# Designing a minibinder against a Sphaerisporangium rufum ATPase domain

The binder covers one face of a β-sheet, along with the neighbouring loops, on a histidine kinase/HSP90-like ATPase domain-containing protein from Sphaerisporangium rufum. Small side chains line much of this surface, with a tryptophan on one side and arginines on the other.

Target sequence: MTETAGTIGTVETMETAETGAVGRMPGIGRLAPAAVTDRTRSLYDLLAEWSRRTRVNVEVWAMPALPVADAVADAVYDVVAEVLRLVETHTAPRTLSFALTTGRGGLRLTICDDGRGAGPAGTARSAEIMKRCFRQVGGTLTVRAVAGEGLTVHGRIRP

Starting binder, 92 residues: MKAKIEKLPDGRLRLRINDGFSVFKKDGYWVVYFDDDGSREEYDTLEEVIDGVAQFYFLDALAKGKKPSVSPEELRQKLYEAIEEFDKAINQ

Predicted structure:
Amino acid sequence: MTETAGTIGTVETMETAETGAVGRMPGIGRLAPAAVTDRTRSLYDLLAEWSRRTRVNVEVWAMPALPVADAVADAVYDVVAEVLRLVETHTAPRTLSFALTTGRGGLRLTICDDGRGAGPAGTARSAEIMKRCFRQVGGTLTVRAVAGEGLTVHGRIRP
Amino acid sequence: MKAKIEKLPDGRLRLRINDGFSVFKKDGYWVVYFDDDGSREEYDTLEEVIDGVAQFYFLDALAKGKKPSVSPEELRQKLYEAIEEFDKAINQ
């Protein structure tokens, strides 16, 4: 008796070649109804104004539509602001990539840039500030800074 | 990005994305498995699933030292379309 799951009913159902994503901020409004909070809009505004001023492209991979607690939103905002300030000191950043998600497992923040930074010693103060921001709301945060490479920040706040 | 709907031997449907992520729908929530680190995440809404997969997609590219081959907007649109088709297949 032979049963092969991948052979019987597997049909490749999606091939999306017509999707055009040229030079725009992600379509949160496309997937998120009018539930975007003032805090989520503040993050968008921070990123957009920073991008306009510095001419660094900001790619937003995810931004939640639903609100988080005020203290968590403040911690996220403060970390993002510190990352933006630090990336301004980098050599030749062209893109900053951003993702913020929520789910049953809590909140995850990921930010990175493609510039060339100072490395661990030159980043240590900023890293401690960001780690403290997340620690104060029960979260953890890691910073990867290698001289001559972009910054990577990953934060997690469990539910 | 490639997406496939597969029928497993136990009768469940699974959405495979880029041969690296598996999406299942449960009663009232979604489960996503991520092949590269074996992690499992649960999400309450379709929007959260798209967000989670998009975040992991870009993290996976970073971990491999590569730039994602699509823009965030393009990826999210393709994910939306794939998950809608999957939801339809589950509900027929």

In the starting model, the binder's first helix lies across the sheet, with Gln55 and Phe58 facing it. The second helix meets target Trp61, while binder Glu41, Glu42 and Asp44 form salt bridges with target Arg108 and Arg104.

All structures and outcomes here are computed predictions, and none comes from an experiment. Each variant is compared with the parent sequence, meaning the best design up to that point.

## 1. Proline 72 to lysine

Changing proline 72 to lysine is predicted to impair binding severely. In the parent, this second-helix proline nestles against target Pro26, Glu59, Val60 and Trp61. The variant cannot be placed reliably on the target, perhaps because a long, charged side chain does not fit there. Pro72 stays.

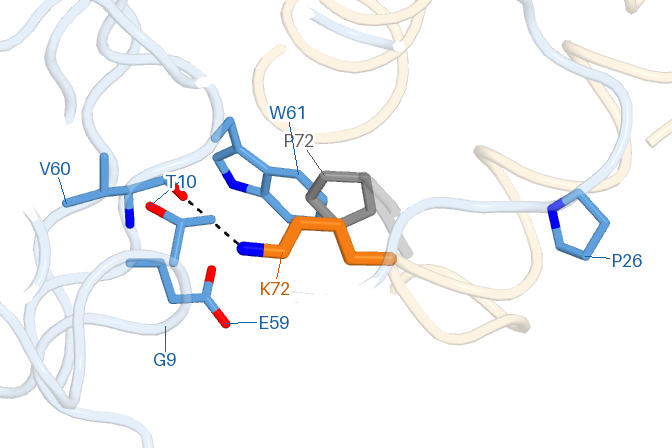
Proline 72 to lysine near target Pro26, Glu59, Val60 and Trp61, with the old side chain in gray, the new one in orange and target residues in blue. Each close-up shows one of several predicted models, with close polar atoms joined by dashes; only those that persist from model to model count as bonds in the text.

## 2. Proline 72 to alanine

With proline 72 changed to alanine, predicted binding is about the same. The binder moves, and Ala72 gives up target Pro26 and Val60 but still touches Glu59 and Trp61. It also makes a backbone hydrogen bond to Glu59, which may offset the lost packing. The parent sequence is kept.

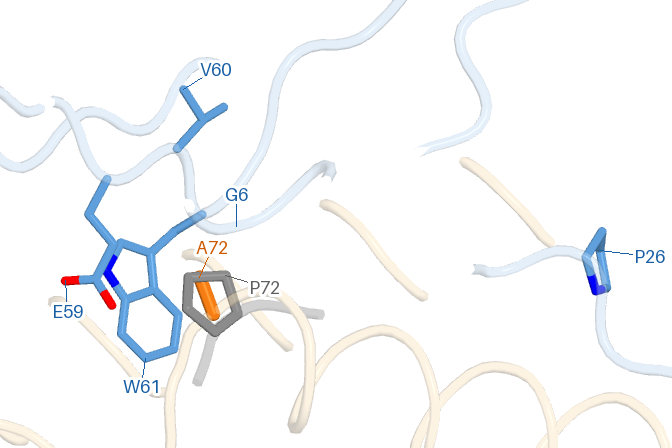
Proline 72 to alanine, with target Pro26, Glu59, Val60 and Trp61.

## 3. Glutamate 48 to asparagine

Glutamate 48 to asparagine leaves the modelled interface essentially as good as before. This first-helix residue only grazes target Leu66, Thr102 and Gly103, and the asparagine grazes Thr102 alone. As the binder resettles, its Lys67 moves away from the like-charged target Arg94, with no evident benefit. The change is not kept.

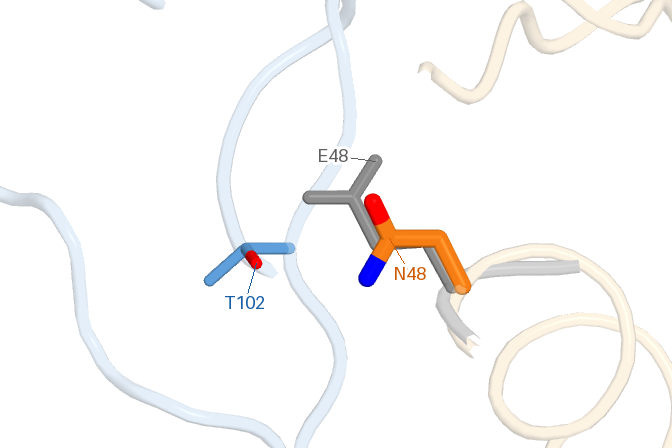
Glutamate 48 to asparagine near target Thr102, with the old binder superimposed on the new pose.

## 4. Proline 72 to leucine

The proline 72 to leucine variant is predicted to bind far worse. No dependable binding position replaces the proline's fit against target Pro26 and Glu59 through Trp61. Leucine is uncharged yet fares as lysine does, while alanine is tolerated, which suggests that size is the problem. The proline remains.

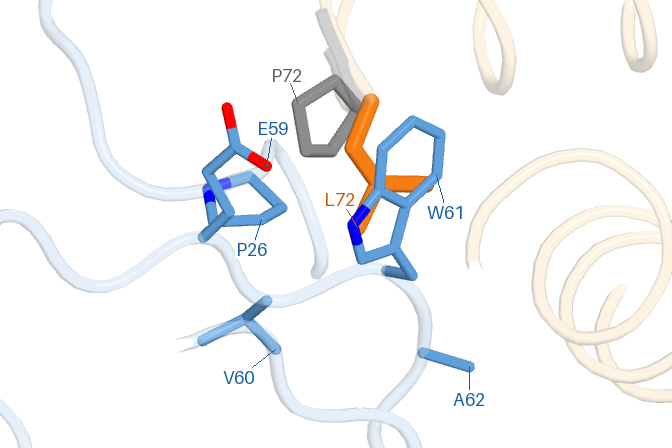
Proline 72 to leucine, superimposed on the parent's pose beside target Pro26, Glu59, Val60 and Trp61.

## 5. Arginine 76 to lysine

Arginine 76 to lysine makes no appreciable difference to predicted binding. From the second helix, either side chain can donate a hydrogen bond to the backbone of target Trp61, and the bond survives a shift in the binder's position. Binder Lys67 again leaves target Arg94. The parent sequence stands.

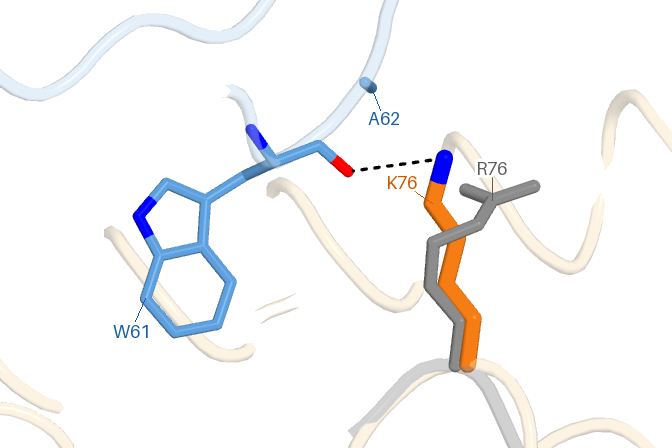
Arginine 76 to lysine beside target Trp61 and Ala62, with the old binder overlaid on the new pose.

## 6. Aspartate 44 to glutamate

After the change of aspartate 44 to glutamate, the modelled interface holds steady. Both acids reach from a binder loop to lie against target Arg104 and form a salt bridge, so the extra length seems unimportant. The binder adjusts, bringing its Arg76 against target Pro26. Asp44 is retained.

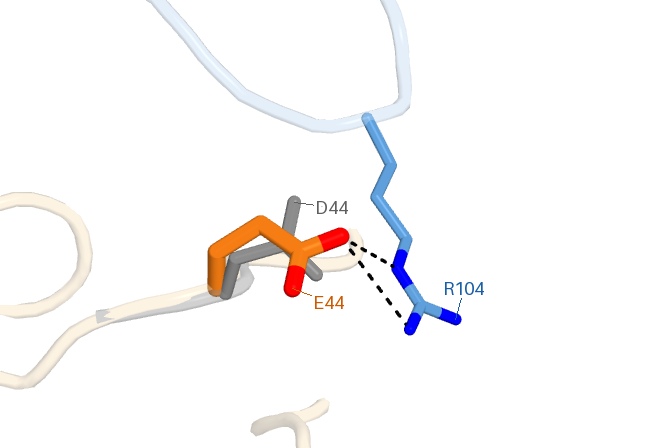
Aspartate 44 to glutamate, with target Arg104.

## 7. Lysine 7 to tryptophan and serine 71 to tryptophan

Changing lysine 7 to tryptophan and serine 71 to tryptophan probably impairs predicted binding, though the result is uncertain. Position 7, in the first strand, makes no lasting contact with either side chain. Loop residue Ser71 only brushes target Trp61, whereas Trp71 lies against target Thr16, Glu18 and Thr19 in an altered pose. The added contacts bring no evident gain, and the two changes cannot be judged separately. Both are dropped.

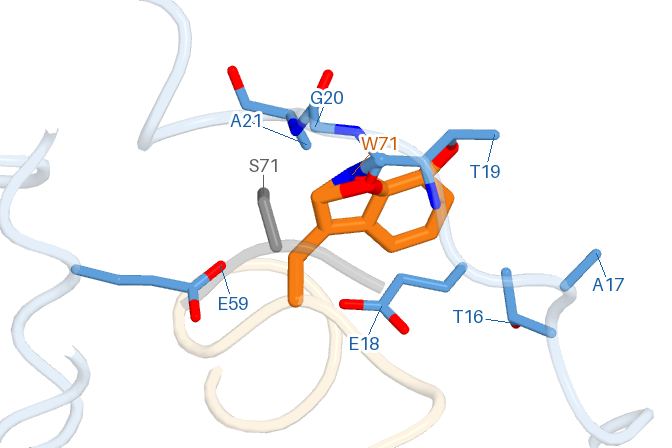
Serine 71 to tryptophan, with target Thr16, Glu18, Thr19 and Glu59.

## 8. Proline 72 to valine

Proline 72 to valine is predicted to bind about as well as the parent. Valine keeps the proline's contacts with target Pro26, Glu59, Val60 and Trp61, consistent with a site that accepts compact side chains. The binder repositions, losing the hydrogen bond from its Gln55 to the backbone of target Ala99, and its Lys67 draws away from target Arg94. The parent is unchanged.

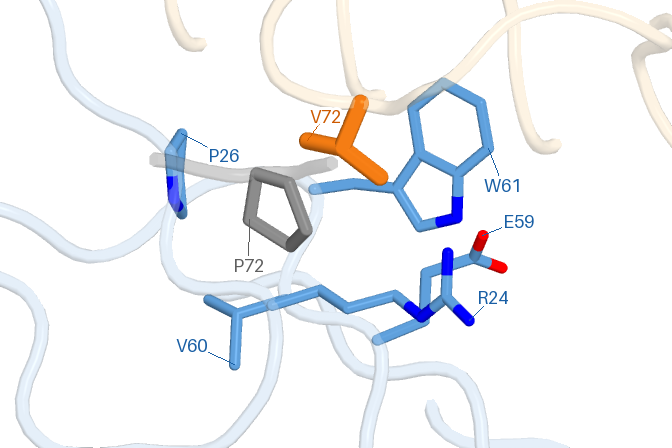
Proline 72 to valine among target Pro26, Glu59, Val60 and Trp61.

## 9. Aspartate 44 to serine and proline 72 to glutamate

The modelled interface deteriorates sharply with aspartate 44 to serine and proline 72 to glutamate together. No trustworthy complex emerges. Serine cannot keep the salt bridge to target Arg104, and glutamate would put a longer, negative side chain next to target Glu59. Either could be responsible, and neither is carried forward.

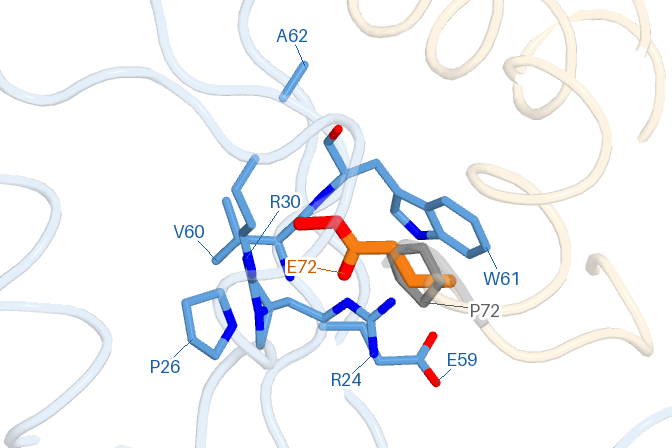
Proline 72 to glutamate, with target Pro26, Glu59, Val60 and Trp61.

## 10. Alanine 54 to tyrosine

Alanine 54 to tyrosine is predicted to impair binding. The first-helix alanine makes only glancing contact with target Trp61, while the tyrosine presses against it. The binder moves, and its Lys67 leaves target Arg94. The new ring may crowd a tryptophan that binder Tyr57 and Phe58 already contact in the parent. Ala54 stays.

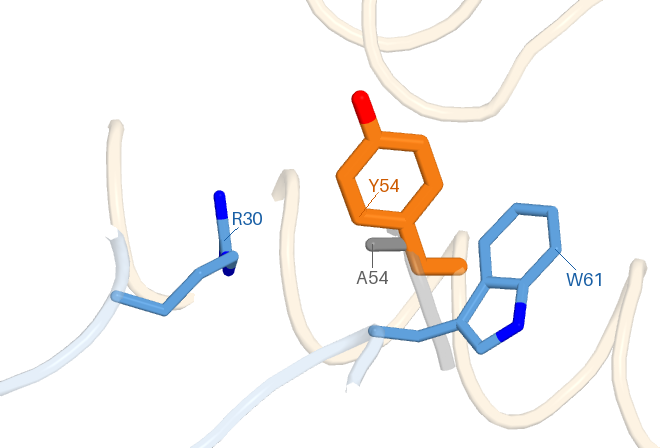
Alanine 54 to tyrosine, with target Arg30 and Trp61.

## 11. Glutamine 77 to lysine

With glutamine 77 changed to lysine, the modelled interface improves. Neither residue makes consistent contact with the target from this spot on the second helix. The binder shifts and its Lys67 separates from target Arg94, but that also happens in variants with no gain, so the contacts do not explain the result. This variant becomes the parent sequence.

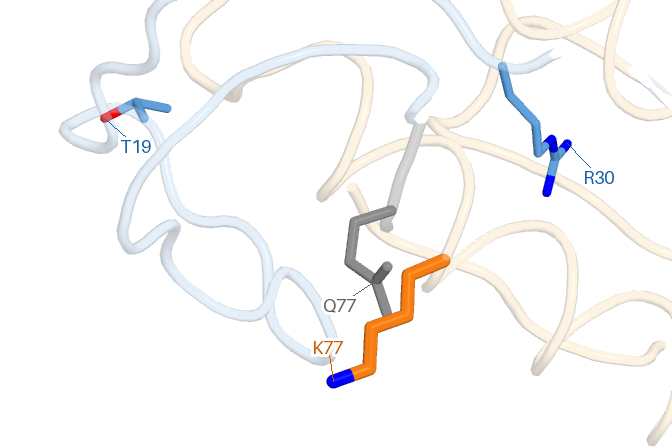
Glutamine 77 to lysine, with target Thr19 and Arg30.

## 12. Glutamate 41 to arginine and lysine 67 to isoleucine

The variant combining glutamate 41 to arginine and lysine 67 to isoleucine is predicted to bind worse. In the current parent, Glu41 on the fifth strand forms salt bridges with target Arg108 and Arg156, and loop residue Lys67 forms one with target Glu59. All are lost, and Arg41 puts a positive charge beside Arg108. Binder Tyr43 also slips off target Gly103 as the pose changes. Poorer charge matching is a likely cause, though neither change is tested alone. Both are discarded.

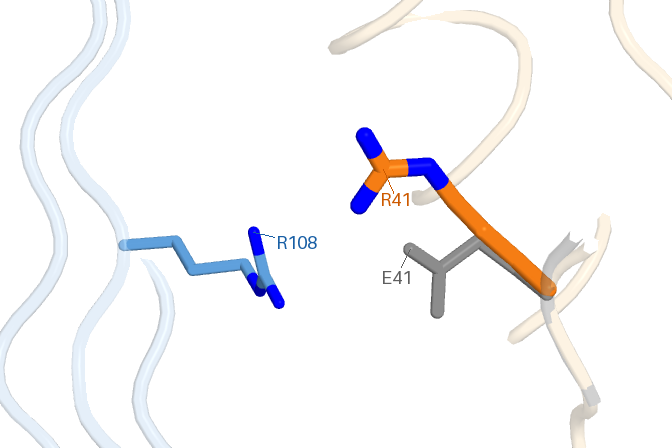
Glutamate 41 to arginine beside target Arg108, with the old binder superimposed on the new pose.

## 13. Glutamine 55 to phenylalanine

Glutamine 55 to phenylalanine is predicted to improve binding greatly. From the first helix, the glutamine hydrogen-bonds to the backbone of target Ala99 and Arg108, and to Thr101 and Thr110. The phenylalanine gives up those bonds and spreads over target Ala99, Leu100, Thr101, Arg108, Leu109 and Thr110. The binder resettles, and its Asp51 loses touch with Thr101.

Burying a flat, nonpolar ring across these strands appears to be worth more than the hydrogen bonds, which compete with water. Phe55 joins Lys77 in the parent sequence.

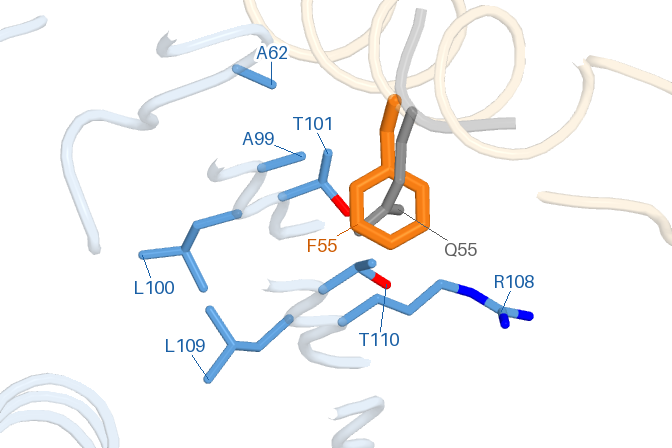
Glutamine 55 to phenylalanine over target Ala99, Leu100, Thr101, Arg108, Leu109 and Thr110.

## 14. Alanine 3 to leucine

Predicted binding hardly responds when alanine 3 is changed to leucine. This first-strand position has no stable target contact before or after. A shift of the binder brings its Glu73 against target Pro26 and takes its Leu59 off target Thr110, with no net benefit. Ala3 is kept.

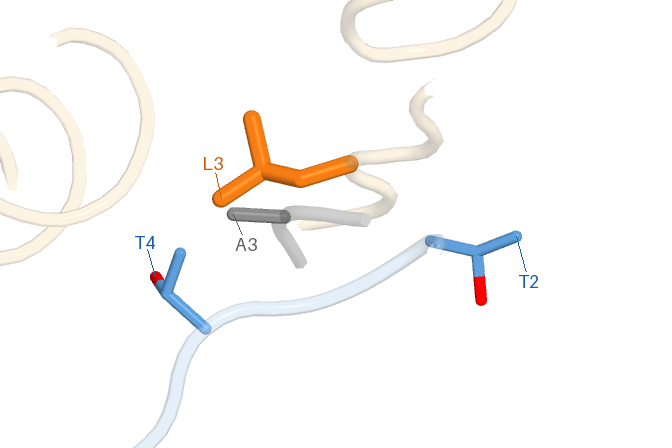
Alanine 3 to leucine, with target Thr2 and Thr4.

## 15. Lysine 67 to alanine

Lysine 67 to alanine is neutral for the modelled interface. In this parent the lysine only skims target Glu59, so little is lost when alanine no longer reaches it. The binder moves, and its Tyr80 meets target Met25 and Ile28. The parent sequence keeps Lys67.

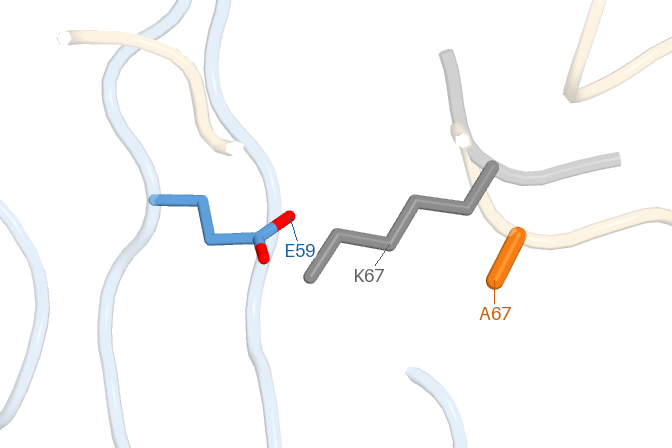
Lysine 67 to alanine near target Glu59.

## 16. Isoleucine 50 to valine and aspartate 51 to asparagine

Together, isoleucine 50 to valine and aspartate 51 to asparagine are predicted to improve binding. Both lie in the first helix, where position 50 has no persistent target contact either way. Asp51 rests against target Ala62, whereas Asn51 touches Ala62 and Met63 and hydrogen-bonds to Thr101 and to the backbone of Met63 and Leu100. In the adjusted pose, binder Phe58 leaves target Cys112 and binder Leu59 leaves target Thr110.

An amide can both donate and accept hydrogen bonds, which plausibly suits this exposed backbone better than a carboxylate. The valine's share of the gain remains unknown. Both changes are carried forward.

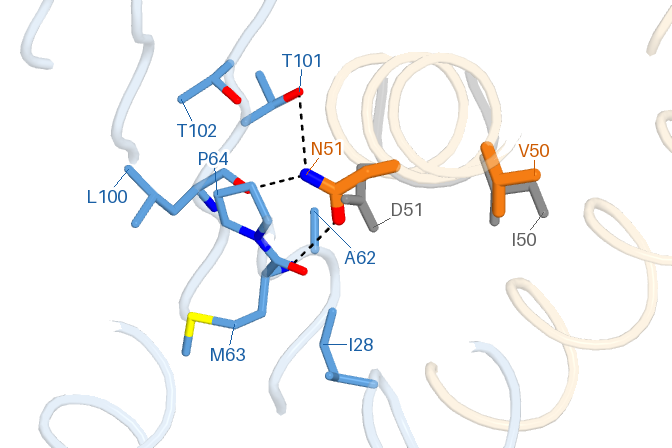
Isoleucine 50 to valine and aspartate 51 to asparagine, with target Ala62, Met63, Leu100 and Thr101.

## What the target wants from a binder

The best design carries Val50, Asn51, Phe55 and Lys77. Its interface is modelled with confidence, and it is predicted to bind far better than the starting design.

Final sequence: MKAKIEKLPDGRLRLRINDGFSVFKKDGYWVVYFDDDGSREEYDTLEEVVNGVAFFYFLDALAKGKKPSVSPEELRKKLYEAIEEFDKAINQ

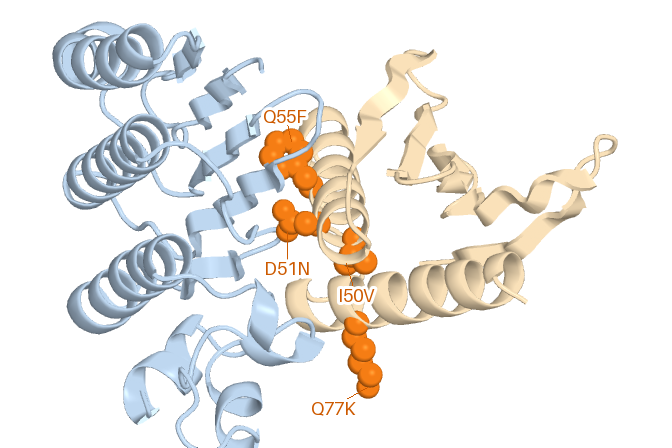
The final complex, with the target in pale blue, the binder in pale orange and side chains that differ from the start as orange spheres.

The predictions favor a nonpolar centre on the binder's first helix. Phenylalanine at 55, the source of the largest gain, covers the target strands around Ala99 and Thr110. Binder Phe56, Phe58 and Leu62 extend this patch to target Arg108, Trp61 and Cys112, respectively. Nearby, a neutral amide at 51 appears to suit the backbone of target Met63 and Leu100, though it is tested only alongside Val50. Lysine at 77 is favored for reasons the contacts do not reveal.

At one edge, the models support acidic binder residues at 41, 42 and 44, facing target Arg108 and Arg104, with either acid serving at 44. At the other, binder Pro68, Pro72 and Leu75 gather around target Trp61, and position 72 needs a compact side chain such as proline, alanine or valine.

The predictions argue against lysine or leucine at 72 and tyrosine at 54, where added bulk near target Trp61 seems poorly tolerated. Less certainly, since the evidence comes from paired changes, they also discourage glutamate at 72 and removing or reversing the negative charges that face the target's arginines.